# Designing a minibinder against a DeoR/GlpR family regulator

This site asks a binder to cover hydrophobic side chains while also satisfying the exposed backbone groups and charged residues around them. Burying the former tends to pay, but stripping water from the latter is costly unless the binder supplies a partner. The target is an Actinomycetes DNA-binding transcriptional regulator of sugar metabolism from the DeoR/GlpR family, and the binder has 92 residues. All structures and outcomes here are computed predictions, untested by experiment.

Target sequence: MIPLERRRRILSVLEERGTARISELCELLDVSHMTVRRDIGALEELGRVASVPGGVSLPARLVLDQSHAVKEGIRQEEKTAIAQQAASMVGPGELVLLDAGTTTLALARALADRADLTFITNDLAIATYLSEHAASEELYLAAGKVDRANLSTEGAQTAAAIAEYNIDIAFLSTSSFDLRGLSVPTEAKKVVKRAIVENSTRTVLLTDSSKYGKVADLRAARLSELDAVITDSGLPEPARTAIAQQDVPLVLVDVPSPRSAASPSASPQTPTAKVQP

Starting binder: MSEKQLRFLFWAAKNYALRLYAAGEDLSRFDFSQYFQFVLSNGRHAVVTVEYDPDTNDVTVYVDDGDYIYVYTFNLDDDDDDYDYVVYRRDR

Structure prediction before any mutation:
Amino acid sequence: MIPLERRRRILSVLEERGTARISELCELLDVSHMTVRRDIGALEELGRVASVPGGVSLPARLVLDQSHAVKEGIRQEEKTAIAQQAASMVGPGELVLLDAGTTTLALARALADRADLTFITNDLAIATYLSEHAASEELYLAAGKVDRANLSTEGAQTAAAIAEYNIDIAFLSTSSFDLRGLSVPTEAKKVVKRAIVENSTRTVLLTDSSKYGKVADLRAARLSELDAVITDSGLPEPARTAIAQQDVPLVLVDVPSPRSAASPSASPQTPTAKVQP
Amino acid sequence: MSEKQLRFLFWAAKNYALRLYAAGEDLSRFDFSQYFQFVLSNGRHAVVTVEYDPDTNDVTVYVDDGDYIYVYTFNLDDDDDDYDYVVYRRDR
């Protein structure tokens, strides 16, 4: 079977079944694991499939992003670990852009005690949090039309506001990315991502691994335009290798495994006497 | 490793060291090796270690990709954006 026919067959299996294990494809196609991985790699580079835990699937098409409220409650341990890693990369006295998102909100929390930083954001929750908690008095909110579901400003006014700044480091968030880059569902979101990339000395994507393999209609940035991607170790091994082969640095953070009922490990609880001010 | 990957790792380690230094932290007490799980194009992880010389305020970053060791030294009192490094073949 020639590679083109074999890849069409892989797509046909996924169209029928939704997902497939690598071992299942090896059996169906009577080929080695190496051959199947090579085919999946080629299809994934074209955005036709996505690596998932234990196998491969068709990419999920993102038409409408989840609300800020829903995203805030999802994958909090991953977001915290990613944010801690990102915070370690912020140098003294930098102008930091925090893109809209709940992962970048976790970073805002990790940076709140840094009195030496200047912040700019288009995220209303980040702006509110930093207004209430940041040691720094230097906070800018990029103006524009508010997307109430996402609690962010967007569109041409927001992009123009961002373009007024010489940003040292920007942290992007996304609801969808694959080997071809970040994608978004609307032009209003795209122009903001473009402005961030074009006006920042360094741009780092912060995303939990569940966002890999989701594709929206509009490509906002290629992975090669980013200075790094930081994600959790839930990213499947084939995706790690494929991303690392792009012109973008990839950093993984570990998240503790869910505890089983049979695990006797207790969280340490340090008794601390609270003293009055 | 690619030049872009090396420059990212050196930049990330430098920024972390500069942040701790500006905050008055004792850099000799920090272990940088646990902060970076960097994925190489062959799927393995690079090993990043950092040494601090308190007598000179020099910081040396070592990046080991399994075949080569890349070494970058900078001084905490001299904020230079130049990421010149030396390459050694990994031996033993």

The binder's first helix lies across target Met89, Pro92 and Pro249, while a binder loop, around residues 36 to 41, runs beside the target strand carrying Leu250 and Leu252. Each mutant carries one or more swaps in the baseline, the best binder so far.

1. V39Y replaces a loop valine that touches target Arg240, Ala244, Leu250 and Leu252 and shares a backbone hydrogen bond with Leu250. Against the target, this mutant is predicted to perform worse than the baseline. Tyr39 keeps those contacts and hydrogen-bonds to target Glu237, but binder Gln37 loses its hold on target Leu252 and Asp254. That loss may outweigh the new bond.

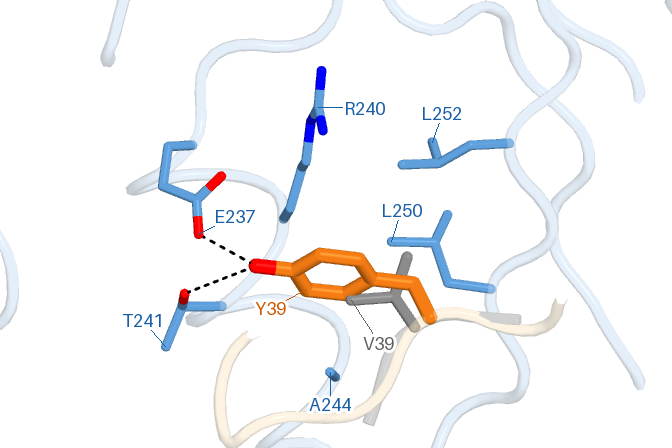
V39Y beside target Glu237, Arg240, Leu250 and Leu252, with the old side chain gray, the new one orange and target residues blue. Here and below, any dashes link polar atoms that lie close in one sampled model; a bond that most other predictions lack is treated as absent in the text.

2. L18M changes a helix leucine resting on target Pro92, and S41N a loop serine that touches target Gln245 and bonds to it through its own backbone. Introducing the pair lowers predicted affinity. Both new residues keep the same partners, so the contacts do not explain the loss.

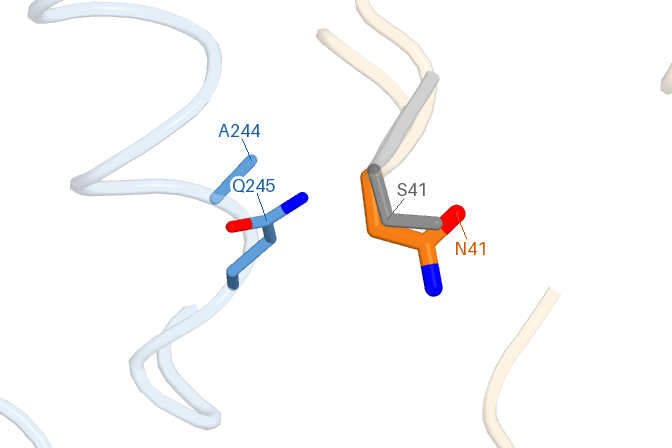
S41N beside target Ala244 and Gln245.

3. L18F and A22V alter the helix residues against target Pro92, while S41M alters the serine at target Gln245. With these in place, modelled binding is weaker than for the baseline. Phe18 and Met41 retain their contacts, but the binder shifts and Val22 has no steady partner. Extra bulk near target Pro92 may displace the helix, though no swap is tested alone.

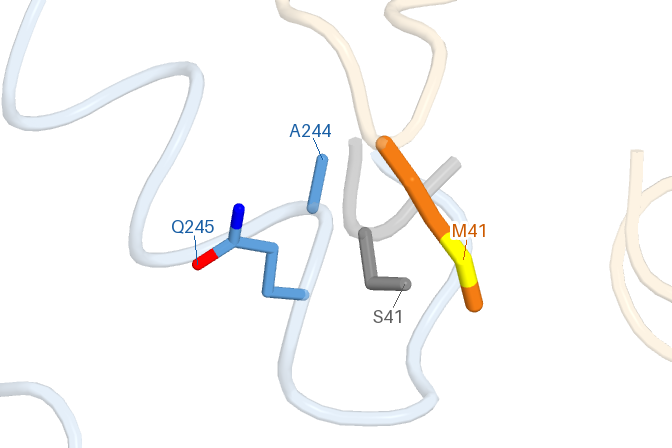
S41M beside target Ala244 and Gln245.

4. R19E reverses the charge of a helix arginine lying against target Arg114, and V39I enlarges the valine beside the target strand. The mutant performs worse than the baseline in the prediction. Glu19 forms a salt bridge with target Arg114, but the binder moves and Ile39 lacks the valine's contacts with target Arg240 and Ala244. Poorer loop packing could be masking a benefit from the charge pair.

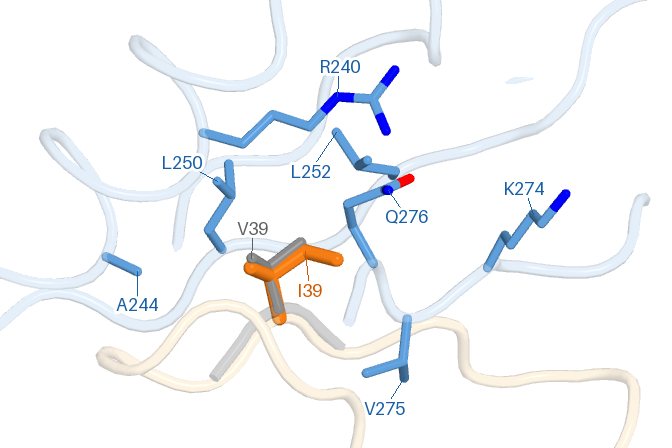
V39I among target Arg240, Ala244, Leu250 and Leu252.

5. F36N removes a ring touching target Gln85 and Met89, Q37F replaces a glutamine bonded to target Leu252 and Asp254, and V39F enlarges the valine at target Leu250. Introducing all three keeps predicted affinity about the same, and the baseline stays. In a shifted pose, Asn36 has no steady contact, while both new phenylalanines lie against the target strand and preserve the backbone bonds. Their packing may offset the losses.

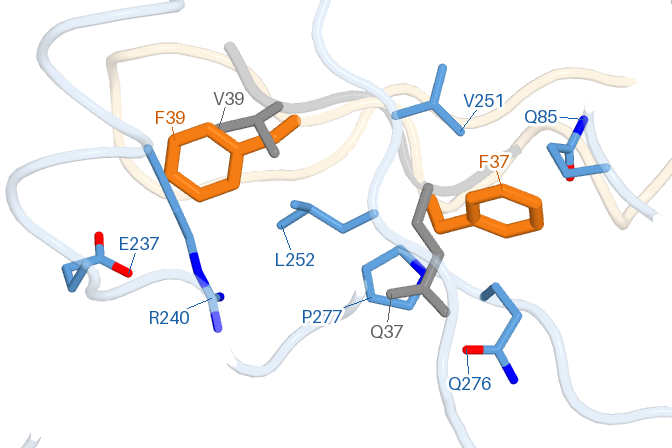
Q37F and V39F near target Arg240, Val251 and Leu252.

6. F38L trims a loop phenylalanine that touches target Pro249 and Leu250. With leucine in place, predicted binding is stronger than for the baseline, and the swap is carried forward. Leu38 touches only target Pro249, and binder Gln37 stops packing against target Leu252. Lost contacts do not explain a gain, though a smaller side chain may let the loop settle with less strain.

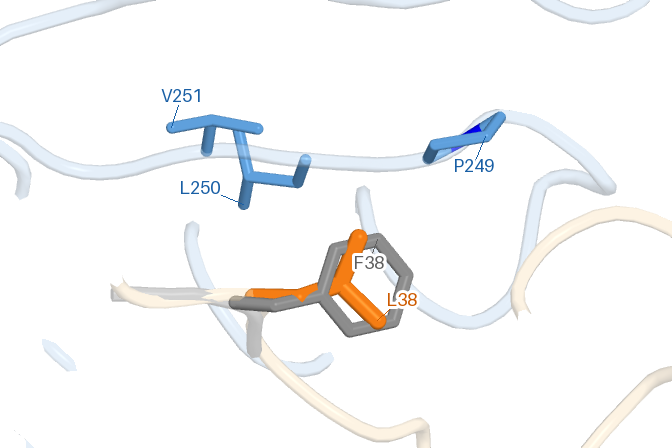
F38L beside target Pro249, Leu250 and Val251.

7. A12Q lengthens a helix alanine that just grazes target Ser88 and Met89. This mutant is predicted to perform far worse than the baseline. Gln12 reaches target Met89, but binder Phe36 loses target Gln85 and Val251, and binder Tyr35 trades a bond to target Ser88 for one to Gln85. There is probably too little room for glutamine without disturbing the loop.

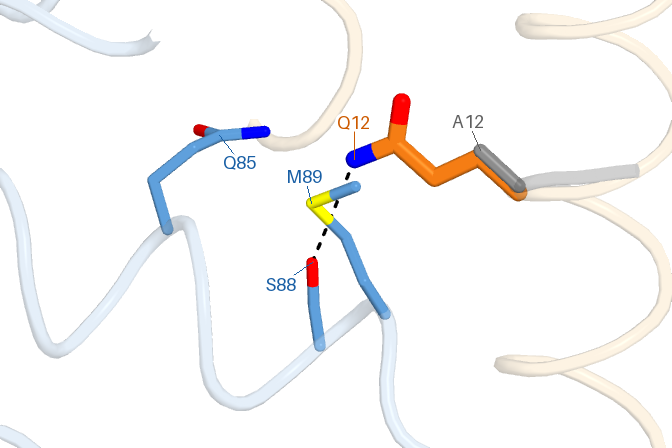
A12Q facing target Gln85, Ser88 and Met89.

8. Y16T shortens a helix tyrosine touching target Ser88 and, in the target's tail, Thr270 and Pro271. Q37R replaces the glutamine bonded to target Leu252 and Asp254. Introducing both raises predicted affinity, and they join the baseline. Arg37 keeps the backbone bond and forms a salt bridge with target Asp254, while binder Thr16 and Arg19 now bond to the backbone of target Ser88. Either the charge pair or a closer fit of the helix could be responsible.

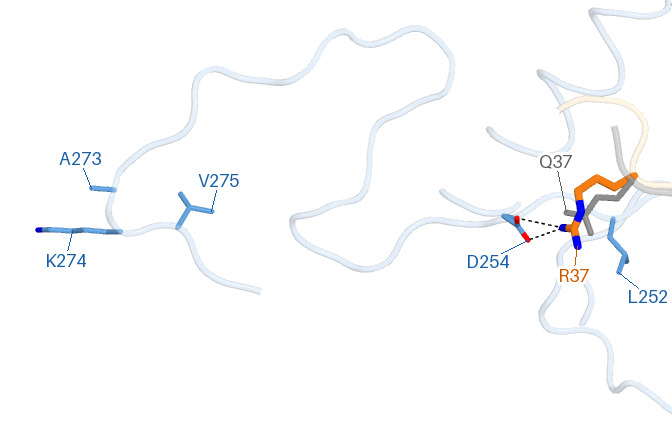
Q37R beside target Leu252 and Asp254.

9. Q5L changes a helix glutamine on target Pro249, and R37L removes the arginine paired with target Leu252 and Asp254. With these in place, computed binding is far weaker than for the baseline. Leu5 keeps its contact, but Leu37 gives up both the backbone bond and the salt bridge, touching target Ala273 instead. Binder Arg19 also leaves target Ser88. The loss of these polar anchors is a likely cause.

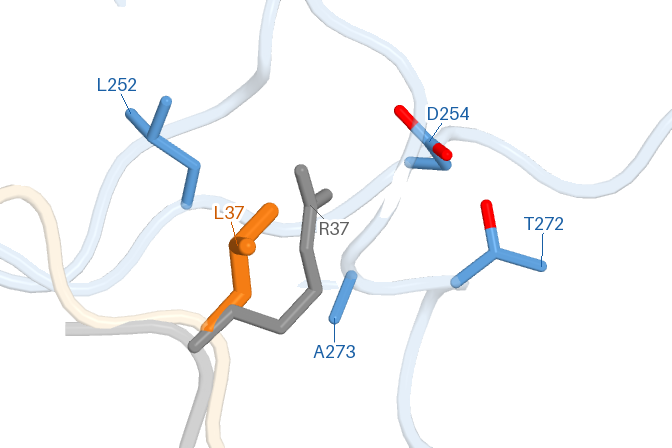
R37L with target Leu252, Asp254 and Ala273.

10. A12F puts a ring in place of the alanine that brushes target Met89. Against the target, the mutant is expected to perform far worse than the baseline. Phe12 contacts target Gln85, Ser88 and Met89, yet binder Arg19 loses its bond to the Ser88 backbone. Since a polar and a hydrophobic replacement both fare badly, size seems to be the problem.

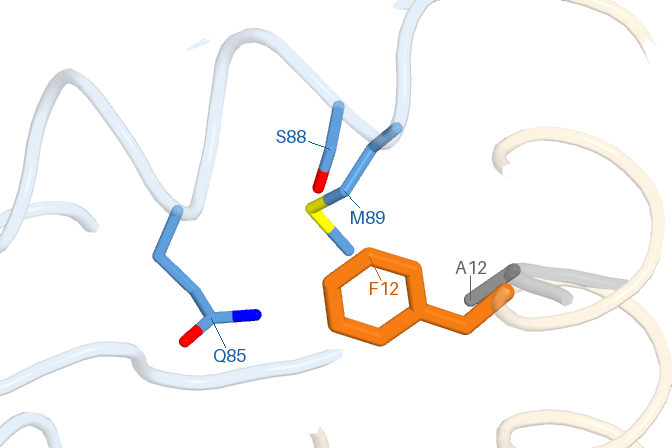
A12F facing target Gln85, Ser88 and Met89.

11. K4R replaces a helix lysine bonded to the backbone of target Ser224 and Leu226. H45F changes a loop histidine grazing target Leu252, and D77N an aspartate with no steady target contact. Introducing the three raises predicted affinity, and all are kept. Arg4 bonds to the backbone of target Asp247 as well, Phe45 rests against target Leu252, and Asn77 remains unengaged. Arginine's broad guanidinium group suits a cluster of carbonyls, and a phenyl ring suits leucine, so either or both may help; none of the swaps is isolated.

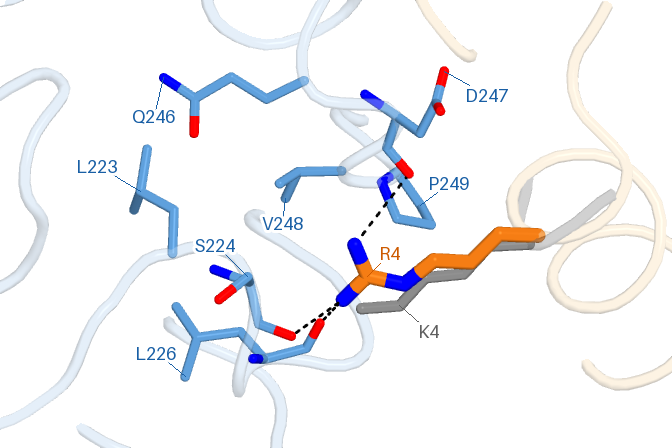
K4R among target Ser224, Leu226, Asp247 and Pro249.

12. L18A shortens the leucine on target Pro92, and R37L again removes the arginine at target Asp254. With both in place, predicted binding is weaker than for the baseline. The binder shifts, with Ala18 still touching the proline. Leu37 keeps the backbone bond to target Leu252 this time but cannot make a salt bridge. That loss, common to both R37L mutants, suggests the charge matters.

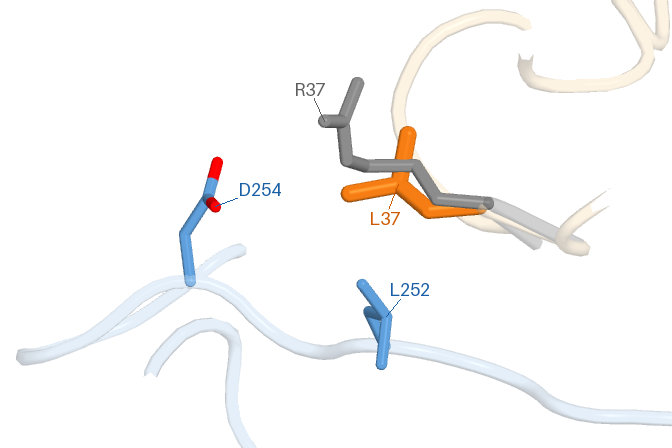
R37L near target Leu252 and Asp254, with the old binder laid onto the new pose.

13. A12I enlarges the alanine near target Met89, and N15S shortens an asparagine that bonds to that residue's backbone and touches target Gly91. F36M replaces a ring now only skimming target Gln85, Ser88 and Met89. Introducing these sharply lowers predicted affinity. Ile12 presses against target Met89, Ser15 loses the hydrogen bond, and Met36 finds no steady partner. Crowding at position 12 would fit the earlier mutants, but all three swaps may contribute.

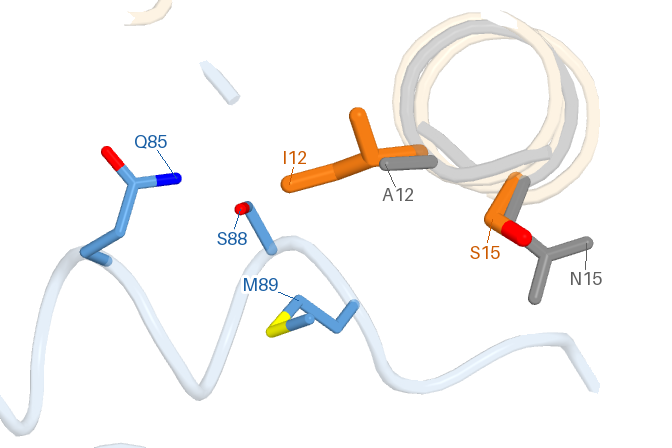
N15S and A12I near target Gln85, Ser88 and Met89, with the old binder laid onto the new pose.

14. F36R alone changes the phenylalanine lightly touching target Gln85, Ser88 and Met89. With arginine in place, modelled binding is far weaker than for the baseline. Arg36 makes no steady target contact, and binder Arg19 loses its bond to target Ser88. The contacts hardly account for so large a drop. A charge may be poorly accommodated here, whereas neutral asparagine is tolerated alongside other swaps in mutant 5.

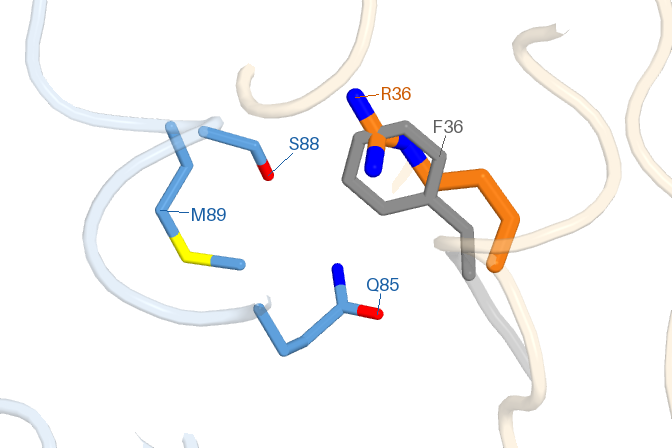
F36R near target Gln85, Ser88 and Met89.

15. F8L shrinks a helix phenylalanine seated among target Met89, Ala228, Pro249 and Val251, and T16L replaces the threonine bonded to target Ser88. The mutant is predicted to perform far worse than the baseline. The pose shifts, Leu8 no longer reaches target Val251, and Leu16 loses the hydrogen bond. An underfilled hydrophobic patch and the missing hydroxyl are both plausible causes.

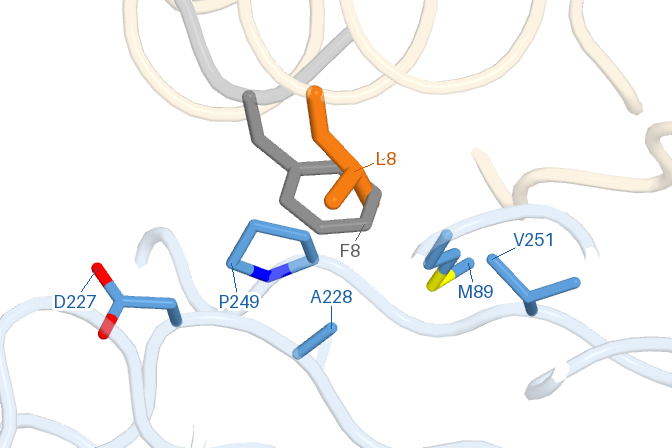
F8L among target Met89, Ala228, Pro249 and Val251.

16. F8M replaces the same ring, L40R a loop leucine grazing target Ala244, and F45K the ring on target Leu252. Introducing them greatly lowers predicted affinity. The binder cannot be placed reliably, so there are no new contacts to interpret. Removing two rings while adding two positive charges might harm the interface or the binder's own fold.

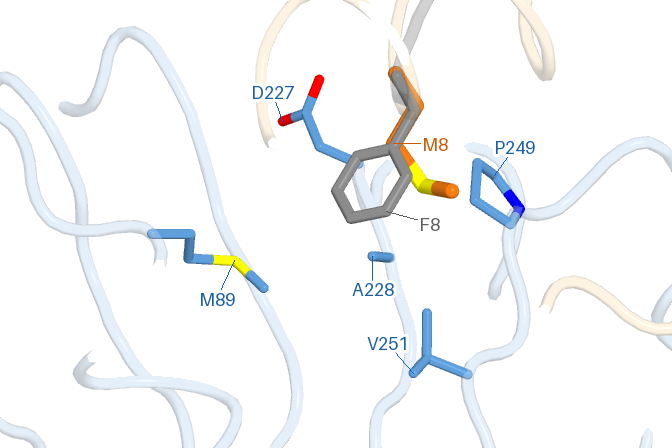
F8M near target Met89, Ala228, Pro249 and Val251, with the mutant laid onto the earlier design's pose.

17. R4Y replaces the arginine bonded to the backbone of target Ser224, Leu226 and Asp247, and F45M the phenylalanine on target Leu252. With these in place, predicted binding is weaker than for the baseline. Met45 keeps its contact, while Tyr4 exchanges the backbone bonds for a bond to target Asp227. A hydroxyl probably cannot serve those carbonyls as a cationic group does.

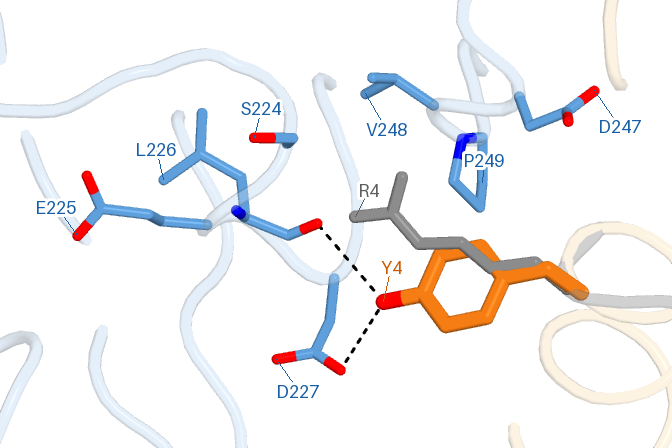
R4Y among target Ser224, Leu226, Asp227 and Asp247.

The best design overall is mutant 11, which carries K4R, Y16T, Q37R, F38L, H45F and D77N. It is predicted to bind far better than the starting binder, and its interface is modelled with confidence.

Final binder: MSERQLRFLFWAAKNTALRLYAAGEDLSRFDFSQYFRLVLSNGRFAVVTVEYDPDTNDVTVYVDDGDYIYVYTFNLNDDDDDYDYVVYRRDR

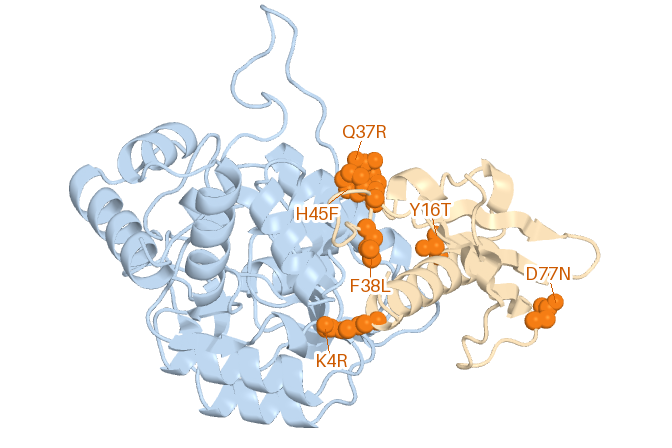
The final complex, with the target pale blue, the binder pale orange and side chains that differ from the start shown as orange spheres.

For this target, the predictions favor a hydrophobic center held by polar anchors. On the binder's helix, Phe8 covers target Met89, Ala228, Pro249 and Val251, and Trp11, which is never varied, covers target Met89, Ile169 and Arg202. Position 12 is best left as alanine. Around this center, hydrogen-bond donors meet the target backbone: binder Arg4 at target Ser224, Leu226 and Asp247, binder Asn15 at target Met89, and binder Thr16 and Arg19 at target Ser88.

In the binder's loops, they favor backbone pairing from positions 37 and 39 to target Leu252 and Leu250, with arginine at 37 for target Asp254, leucine at 38, valine at 39 and phenylalanine at 45. Of the retained swaps, only F38L is shown to help on its own. The clearest things to avoid are bulk at binder position 12 and arginine at 36, followed by tyrosine at 39. Combined swaps also argue against losing the ring at 8, the donors at 4, 15 and 16, or the charge at 37. A new contact is worth judging by what it costs elsewhere, since several mutants gain one, lose an existing hydrogen bond, and are predicted to bind more weakly.